The target was a transcription regulator PadR N-terminal domain-containing protein from Halobacteria, or possibly one domain of it: MEDLNAFQRDLLYVNESVGEASGLEIKDVLDSHYDEEIDTSRLYPNLDELVDRGLIDKGSIDGRTNSYTLSEEGHQALAARREWEESLKPTD

The starting binder was a nanobody (VHH) of 121 residues: QVQLVESGGGVVQPGRSLRLSCAASGFLIDFAATGWYRQAPGKQRELVASISGNGRETNYADSVKGRFTISRDNSKNTMYLQMNSLKPEDTAVYYCAKAIEDDGGMRPVYWGQGTQVTVSS

Structure prediction before any mutation:
């Protein structure tokens, strides 16, 4: 988690939200959030790095399309990130 | 951890209405391609209605257009199928599904257990 850039972290959050999804579906959510079109040349290498790190599981749908799903380790990493963010909030 | 749970099925007279609910967990319904399917006895499971992942496109089977409406309530993470002017031909087990979208269309990958809808006098 600490070595991830902001884009890679966004990919994890989006994948958590959409569940098992194609790269195009993940891109569609990010394009909307960024209000710009994300290059696939940026998207797929970053997804593959997250797969290599064990944070995303890569699969195949009916042998036609690659799918991406947040792994158990990925879910745990985002949960830990949320706890850390909560610990940084100013108290009343 | 993906779960889909249908409810709202039952036995109704022709011309009446039912609303089916599909409670989702393990993903956000607002961002995922989802749909309703049905299977009548002795027939193949068929698409009834779908919403694309970005929410911009809805599709309906020709047999239900103008009578059925698919919708989502993101605050409850729930998808609905409003079924009006029900006919005996609508008798089936209704399933909700989470799908994956690509250039070739929607392909369901997670299914609920189904809810029976029976339209008869």
């Amino acid at each position: 988690m600490e070595d991830l850039n902001a884009f890679q972290r966004d990919l994890l959050y989006v994948n958590e939200s959409v569940g098992e999804a194609s790269g195009l579906e993940i891109k569609d959510v990010l394009d909307s959030h960024y209000d710009e079109e994300i290059d696939t040349s940026r998207l797929y290498p970053n997804l593959d790095e997250l797969v290599d790190r064990g944070l995303i599981d890569k699969g195949s749908i009916d042998g036609r399309t690659n799918s991406y799903t947040l792994s158990e380790e990925g879910h745990q990493a985002l949960a830990a990130r949320r706890e850390w963010e909560e610990s940084l909030k100013p108290t009343d | 951890q993906v779960q889909l749970v249908e409810s709202g099925g039952g036995v109704v007279q022709p011309g009446r209405s039912l609303r089916l609910s599909c409670a989702a967990s393990g993903f956000l319904i607002d961002f995922a391609a989802t749909g309703w399917y049905r299977q009548a006895p002795g027939k193949q499971r068929e698409l009834v209605a779908s919403i694309s992942g970005n929410g911009r496109e809805t599709n309906y089977a020709d047999s239900v257009k103008g009578r059925f409406t698919i919708s989502r309530d993101n605050s409850k993470n729930t998808m609905y199928l409003q079924m009006n002017s029900l006919k005996p031909e609508d008798t089936a087990v209704y399933y909700c599904a989470k799908a994956i979208e690509d250039d070739g269309g929607m392909r369901p990958v997670y299914w609920g257990q189904g809810t029976q809808v029976t339209v008869s006098s």

The site centered on two helical stretches of the target and the loop between them. Ser17 and Val18 lay in the first helix, Gly19 through Ser22 formed the loop, and Leu24, Glu25 and Val29 lay in the second helix. Nearby, a region of strand and loop contributed Ile61, Asp62 and Thr65. The nanobody met the helices with CDR1, while CDR3 reached across the loop to the strands. Residues are numbered sequentially along each chain, without an antibody numbering scheme.

All structures were computed rather than measured, as was every judgment of whether a replacement strengthened, weakened or preserved binding. Each trial made one replacement in the parent sequence, meaning the best design up to that point, and was compared with it.

The first trial was D103G in CDR3, where the binder's Asp103 only grazed target Leu24. The variant ranked about the same, and the parent sequence stayed as it was. Gly103 made no lasting contact with the target, so the aspartate side chain had probably been contributing little.

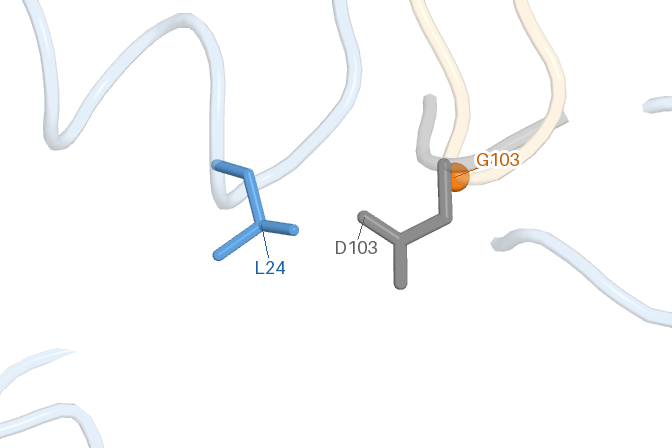
D103G beside target Leu24, with the old residue in gray, the new one in orange and the target's residues in blue. Here and below, any dashes link polar atoms that lie close in one sampled model; the text goes by what most predictions agree on, which may be fewer bonds.

A99L enlarged another CDR3 residue, Ala99, which had only a marginal contact with target Glu25. The predicted effect was negative, and alanine was retained. The variant could not be placed reliably on the target, so its contacts offered no explanation. One possibility is that leucine disturbed the shape of CDR3.

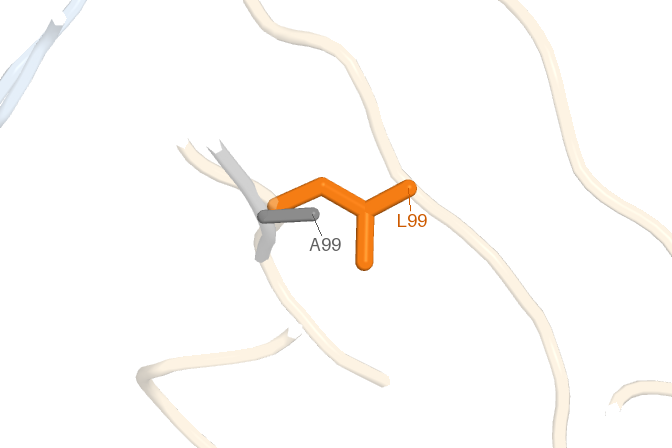
A99L, with the variant laid onto the parent's pose and no target residue near enough to draw.

In CDR1, Ala33 also lay just within reach of target Glu25, and A33K gave it a long, positively charged side chain. This variant ranked far worse and was dropped. No dependable binding pose emerged. Lysine can pair with glutamate, but it needs room and a suitable angle, which this position may not have offered.

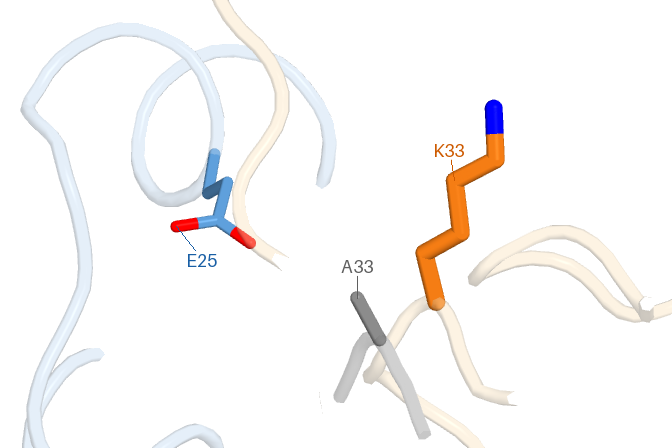
A33K, shown with target Glu25.

I100L exchanged a CDR3 side chain for its isomer. Ile100 rested against Glu20, Ala21 and Ser22 in the target's loop and against Ile61 on a strand. Predicted affinity was essentially unchanged, and isoleucine stayed. Leu100 still touched Glu20, Ala21 and Ile61, with Ser67 in place of Ser22, suggesting that this surface could accept either branching pattern in a hydrophobic residue of that size.

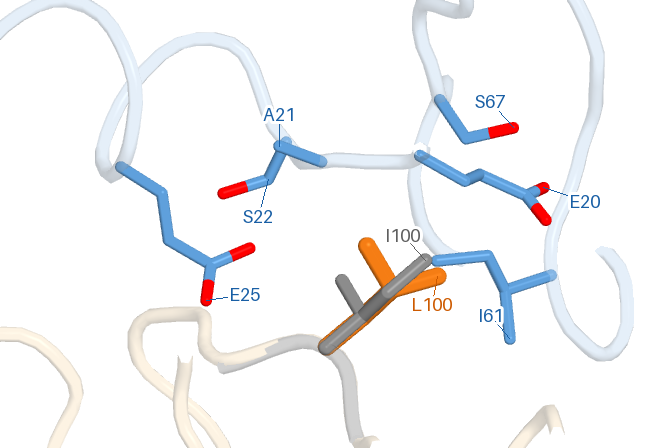
I100L among target Glu20, Ala21, Ser22, Glu25, Ile61 and Ser67.

F31Y added a hydroxyl group to Phe31 in CDR1, whose ring lay against target Ser17, Val18 and Val29. The variant ranked better and became the parent sequence. Tyr31 covered the two valines, keeping an aromatic ring on this nonpolar patch between the helices. No new hydrogen bond appeared, so the contacts did not explain the preference for tyrosine.

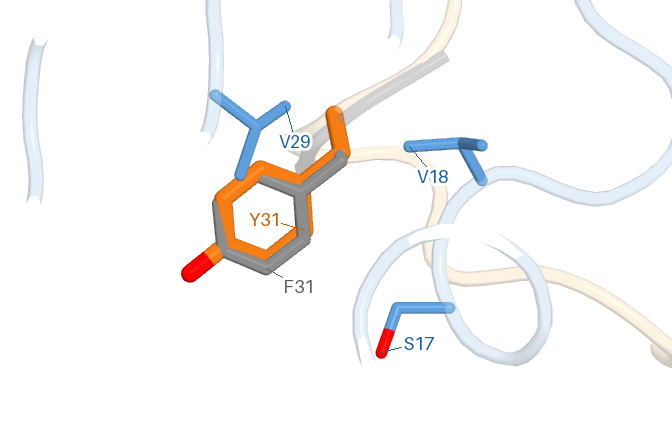
F31Y with target Ser17, Val18 and Val29.

E101L removed a negative charge from CDR3. Glu101 formed backbone hydrogen bonds with target Ser22 and Glu25, and it also leaned on Glu25, bringing two like charges close together. The result was a predicted loss, and glutamate was kept.

Leu101 preserved the hydrogen bonds and touched target Leu24 and Glu25, but other contacts shifted. The binder's Tyr31 lost target Val18, and its Ile100 traded target Glu20 and Ala21 for Glu25. Binder Asp102 gained a salt bridge to target Arg64, and binder Val109 reached target Ile61. The lost packing may have outweighed these additions.

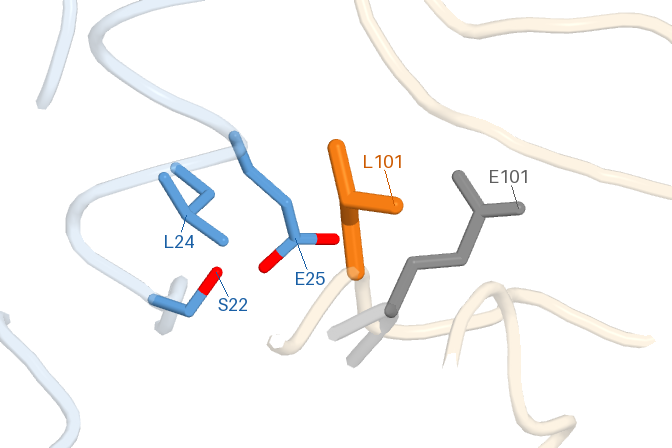
E101L next to target Ser22, Leu24 and Glu25.

I100K put a charge where the binder's Ile100 bridged the target's loop and Ile61. Predicted affinity was far lower, so the replacement was discarded. The modelled complex was too uncertain to assign contacts. A plausible cause was the cost of stripping water from a charged group beside nonpolar Ala21 and Ile61.

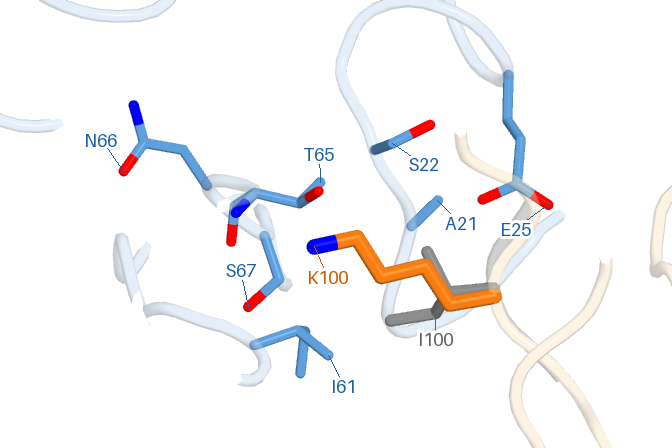
I100K laid onto the parent's pose, with target residues including Ala21, Ser22, Glu25 and Ile61.

Y110K changed the end of CDR3, where Tyr110 both touched target Glu20 and formed a hydrogen bond with it. The predicted effect was neutral, leaving the parent sequence in place. Lys110 found no steady partner on the target, despite the nearby acid. The tyrosine's contacts therefore seemed dispensable in this background.

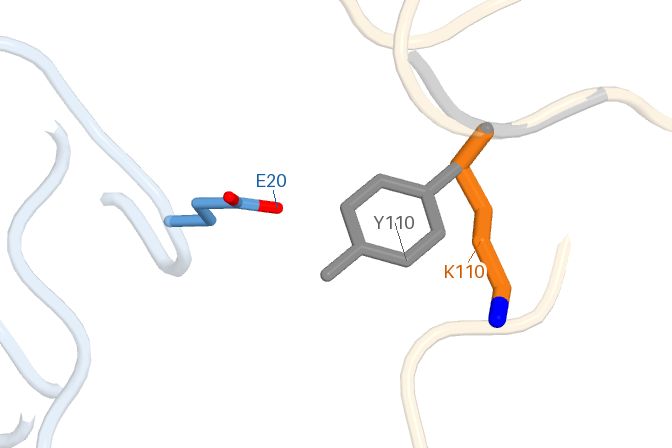
Y110K, shown with target Glu20.

N54F placed an aromatic ring in CDR2, at an asparagine that had no consistent contact with the target. This brought a predicted gain and was carried forward alongside F31Y. Phe54 lay against Asp28, Val29 and Ser32 on the target's second helical stretch. Elsewhere, binder Tyr31 regained contact with target Ser17, while binder Glu101 stopped packing against target Glu25. The benefit probably came from covering more of the helix, extending the nonpolar contact around Val29.

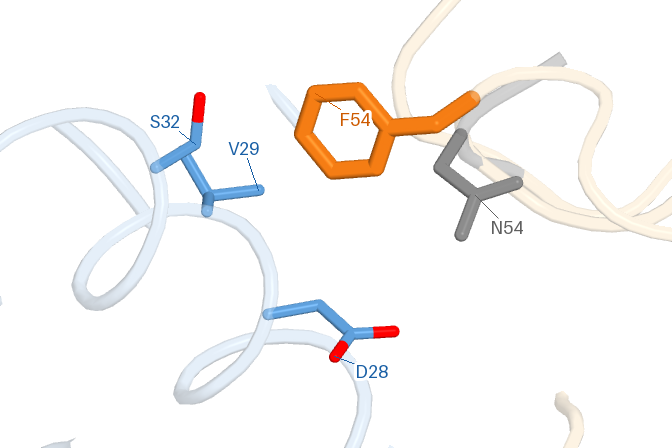
N54F with target Asp28, Val29 and Ser32.

E101L was then tried in the parent sequence containing Phe54. Here Glu101 still had its backbone hydrogen bonds to target Ser22 and Glu25, and still sat near the latter's charge. The variant ranked far worse and was set aside. Leu101 kept both bonds and pressed against Glu25. Binder Phe27 picked up target Val18, but binder Arg107 lost its packing on target Ile61. In both backgrounds, leucine altered contacts beyond its own position, hinting that glutamate helped CDR3 sit favorably.

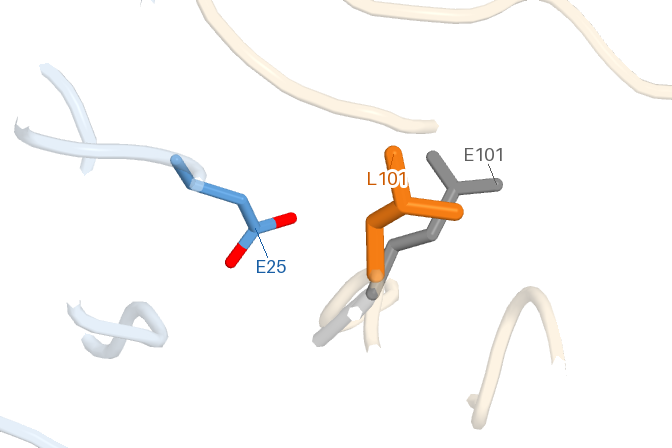
E101L beside target Glu25.

I100G removed the binder side chain that lay on target Glu20, Ala21, Ser22 and Ile61. The predicted loss was large, and Ile100 remained. No trustworthy pose was obtained. Glycine would be expected to leave a gap between the target's loop and strand, and it may also have made CDR3 more flexible.

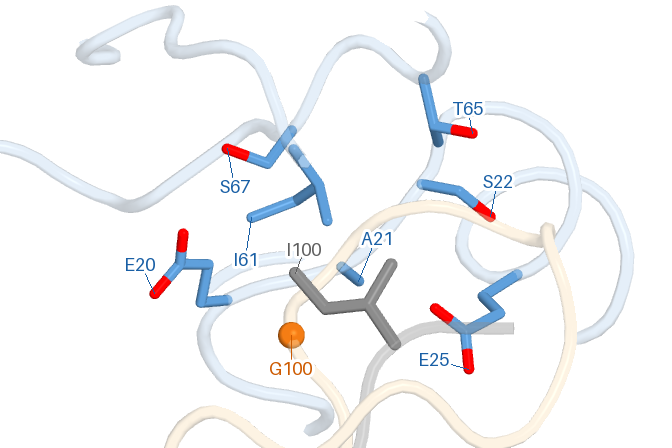
I100G laid onto the parent's pose, with target residues including Glu20, Ala21, Ser22 and Ile61.

K98V shortened the residue at the base of CDR3. Lys98 made hydrogen bonds to the backbone of target Val18 and Glu20 while lying against Gly19. The replacement was expected to hurt badly and was not kept. The variant's position on the target was unresolved. Backbone carbonyls at the end of a helix are good partners for a lysine's amino group, and valine probably failed because its side chain could neither reach nor bond to them.

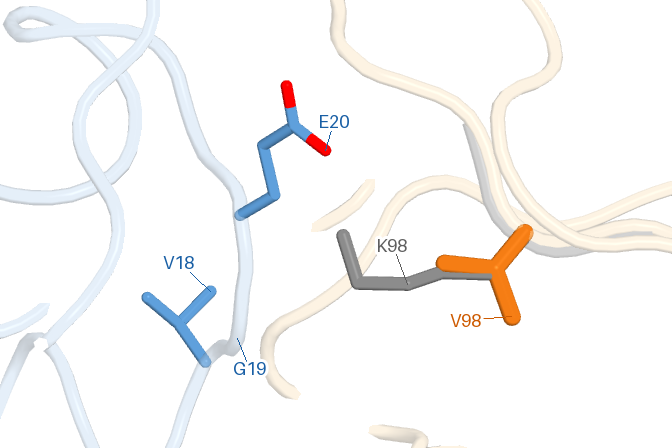
K98V laid onto the parent's pose, beside target Val18, Gly19 and Glu20.

Y110R put arginine in place of the CDR3 tyrosine that packed and hydrogen-bonded with target Glu20. The predicted effect was strongly negative, so tyrosine stayed. Arg110 did form a salt bridge with Glu20, and the contacts left the loss unexplained. Lysine had been tolerated here in an earlier parent sequence, which made it hard to blame positive charge or the missing ring alone.

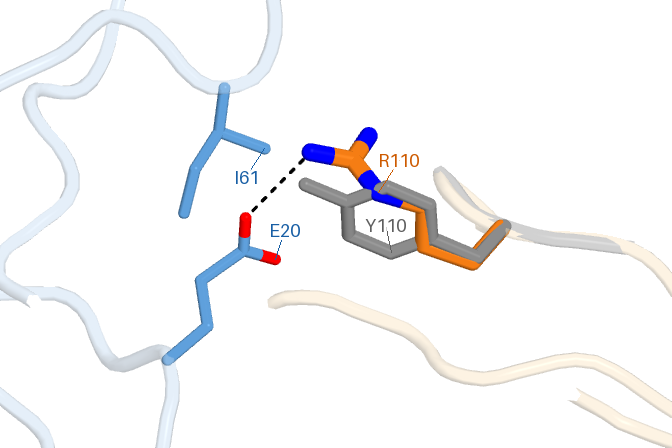
Y110R with target Glu20 and Ile61, the parent binder laid onto the variant's pose.

L28Y introduced a ring into CDR1, where Leu28 touched target Ser17 and shared a backbone-to-backbone hydrogen bond with it. Predicted affinity was lower, and the parent sequence was unchanged. Tyr28 kept both interactions, and binder Glu101 resumed packing against target Glu25. These contacts gave no clear cause, though the larger side chain may have suited CDR1 less well.

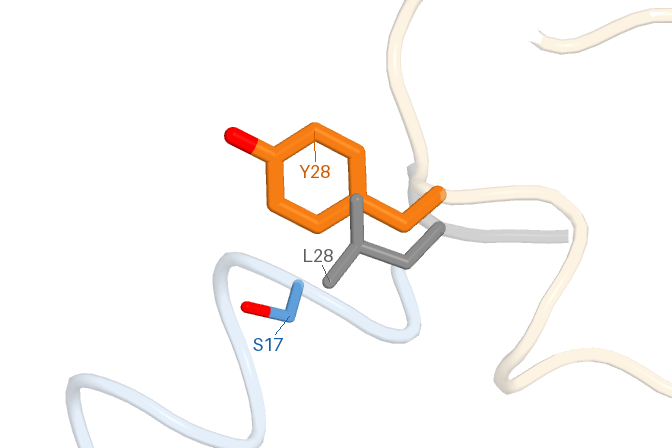
L28Y next to target Ser17.

I100H set an imidazole ring in the CDR3 position where isoleucine touched the target's loop and Ile61. The variant ranked far worse and was dropped, with no reliable pose to inspect. Histidine is flatter and more polar than isoleucine. Together with the leucine, lysine and glycine variants, it suggested that this spot needed a medium-sized aliphatic side chain.

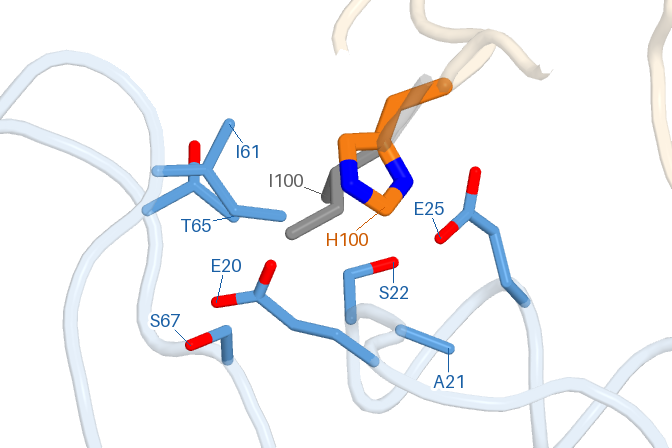
I100H among target residues including Glu20, Ala21, Ser22 and Ile61.

K98Y replaced the binder lysine that lay on target Gly19 and bonded to the backbone on either side of it. A large predicted loss followed, and Lys98 was retained. The variant could not be positioned with confidence. Tyrosine can donate a hydrogen bond, but its rigid, uncharged side chain was presumably a poor substitute for a flexible one that served two backbone groups at once.

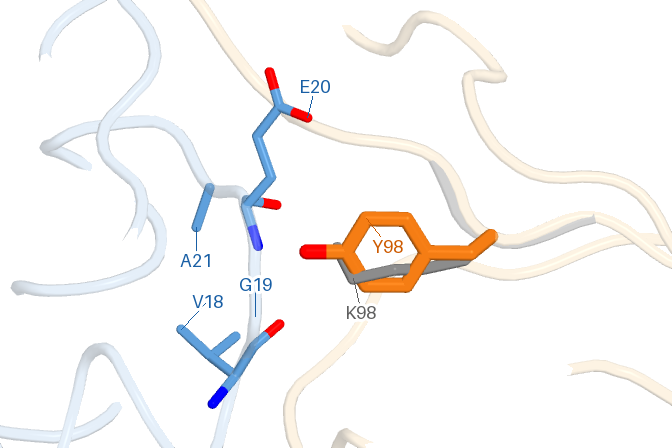
K98Y laid onto the parent's pose, with target Val18, Gly19, Glu20 and Ala21.

L28I moved the branch point of Leu28, the CDR1 residue that touched target Ser17 and bonded to its backbone. The replacement was expected to help, and it joined the parent sequence. Ile28 made the same contacts, so they did not account for the gain. Branching closer to the backbone may have steadied CDR1 in a way that leucine and tyrosine did not.

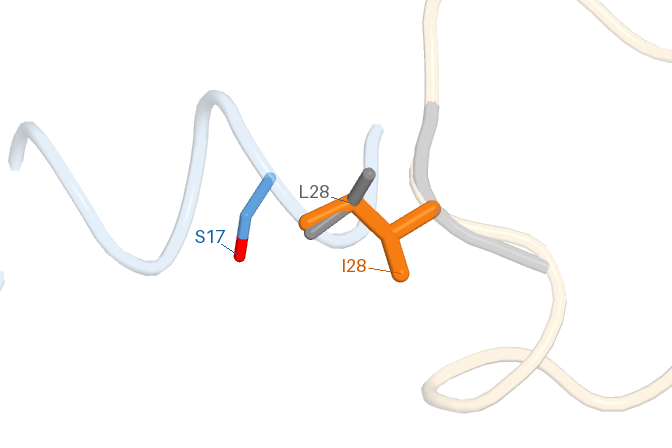
L28I next to target Ser17.

The best design overall carried L28I/F31Y/N54F and ranked far better than the start, with a confidently predicted interface: QVQLVESGGGVVQPGRSLRLSCAASGFIIDYAATGWYRQAPGKQRELVASISGFGRETNYADSVKGRFTISRDNSKNTMYLQMNSLKPEDTAVYYCAKAIEDDGGMRPVYWGQGTQVTVSS

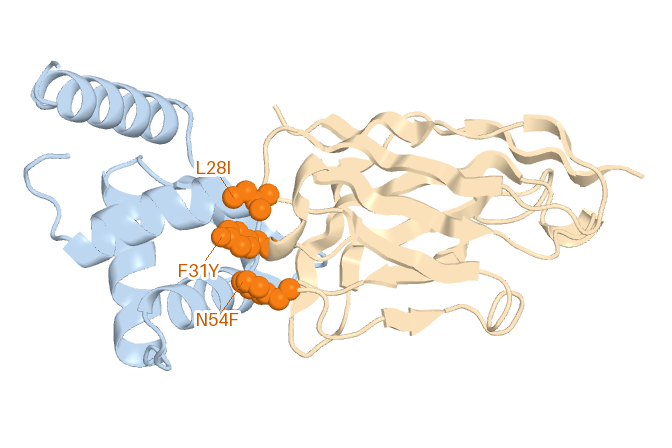
The final complex, with the target in pale blue, the binder in pale orange and the L28I/F31Y/N54F side chains as orange spheres.

Against this target, the predictions favored a binder anchored on the loop between the helices by two CDR3 residues. Position 98 did best with lysine, which bonded to the backbone of target Val18 and Glu20. Position 100 called for isoleucine or leucine to span the target's loop and Ile61. Next to it, glutamate was preferred to leucine at position 101, despite the like charge of target Glu25.

On the helices, the predictions favored aromatic rings around target Val29, with tyrosine at binder position 31 and phenylalanine at 54, plus isoleucine at 28 against target Ser17. The final model also had salt bridges from binder Arg56 to target Asp28 and from binder Arg107 to target Asp62, and hydrogen bonds from binder Asp102 and Arg107 to target Thr65. No trial tested those binder residues.

The changes to avoid, by these predictions, were valine or tyrosine at binder position 98, a charged, polar or absent side chain at 100, and tyrosine at 28. Alanine fared better than the larger residues tried at 33 and 99. Although the site was acidic, adding positive charge at 33, 100 or 110 never brought a predicted gain, even when a salt bridge formed.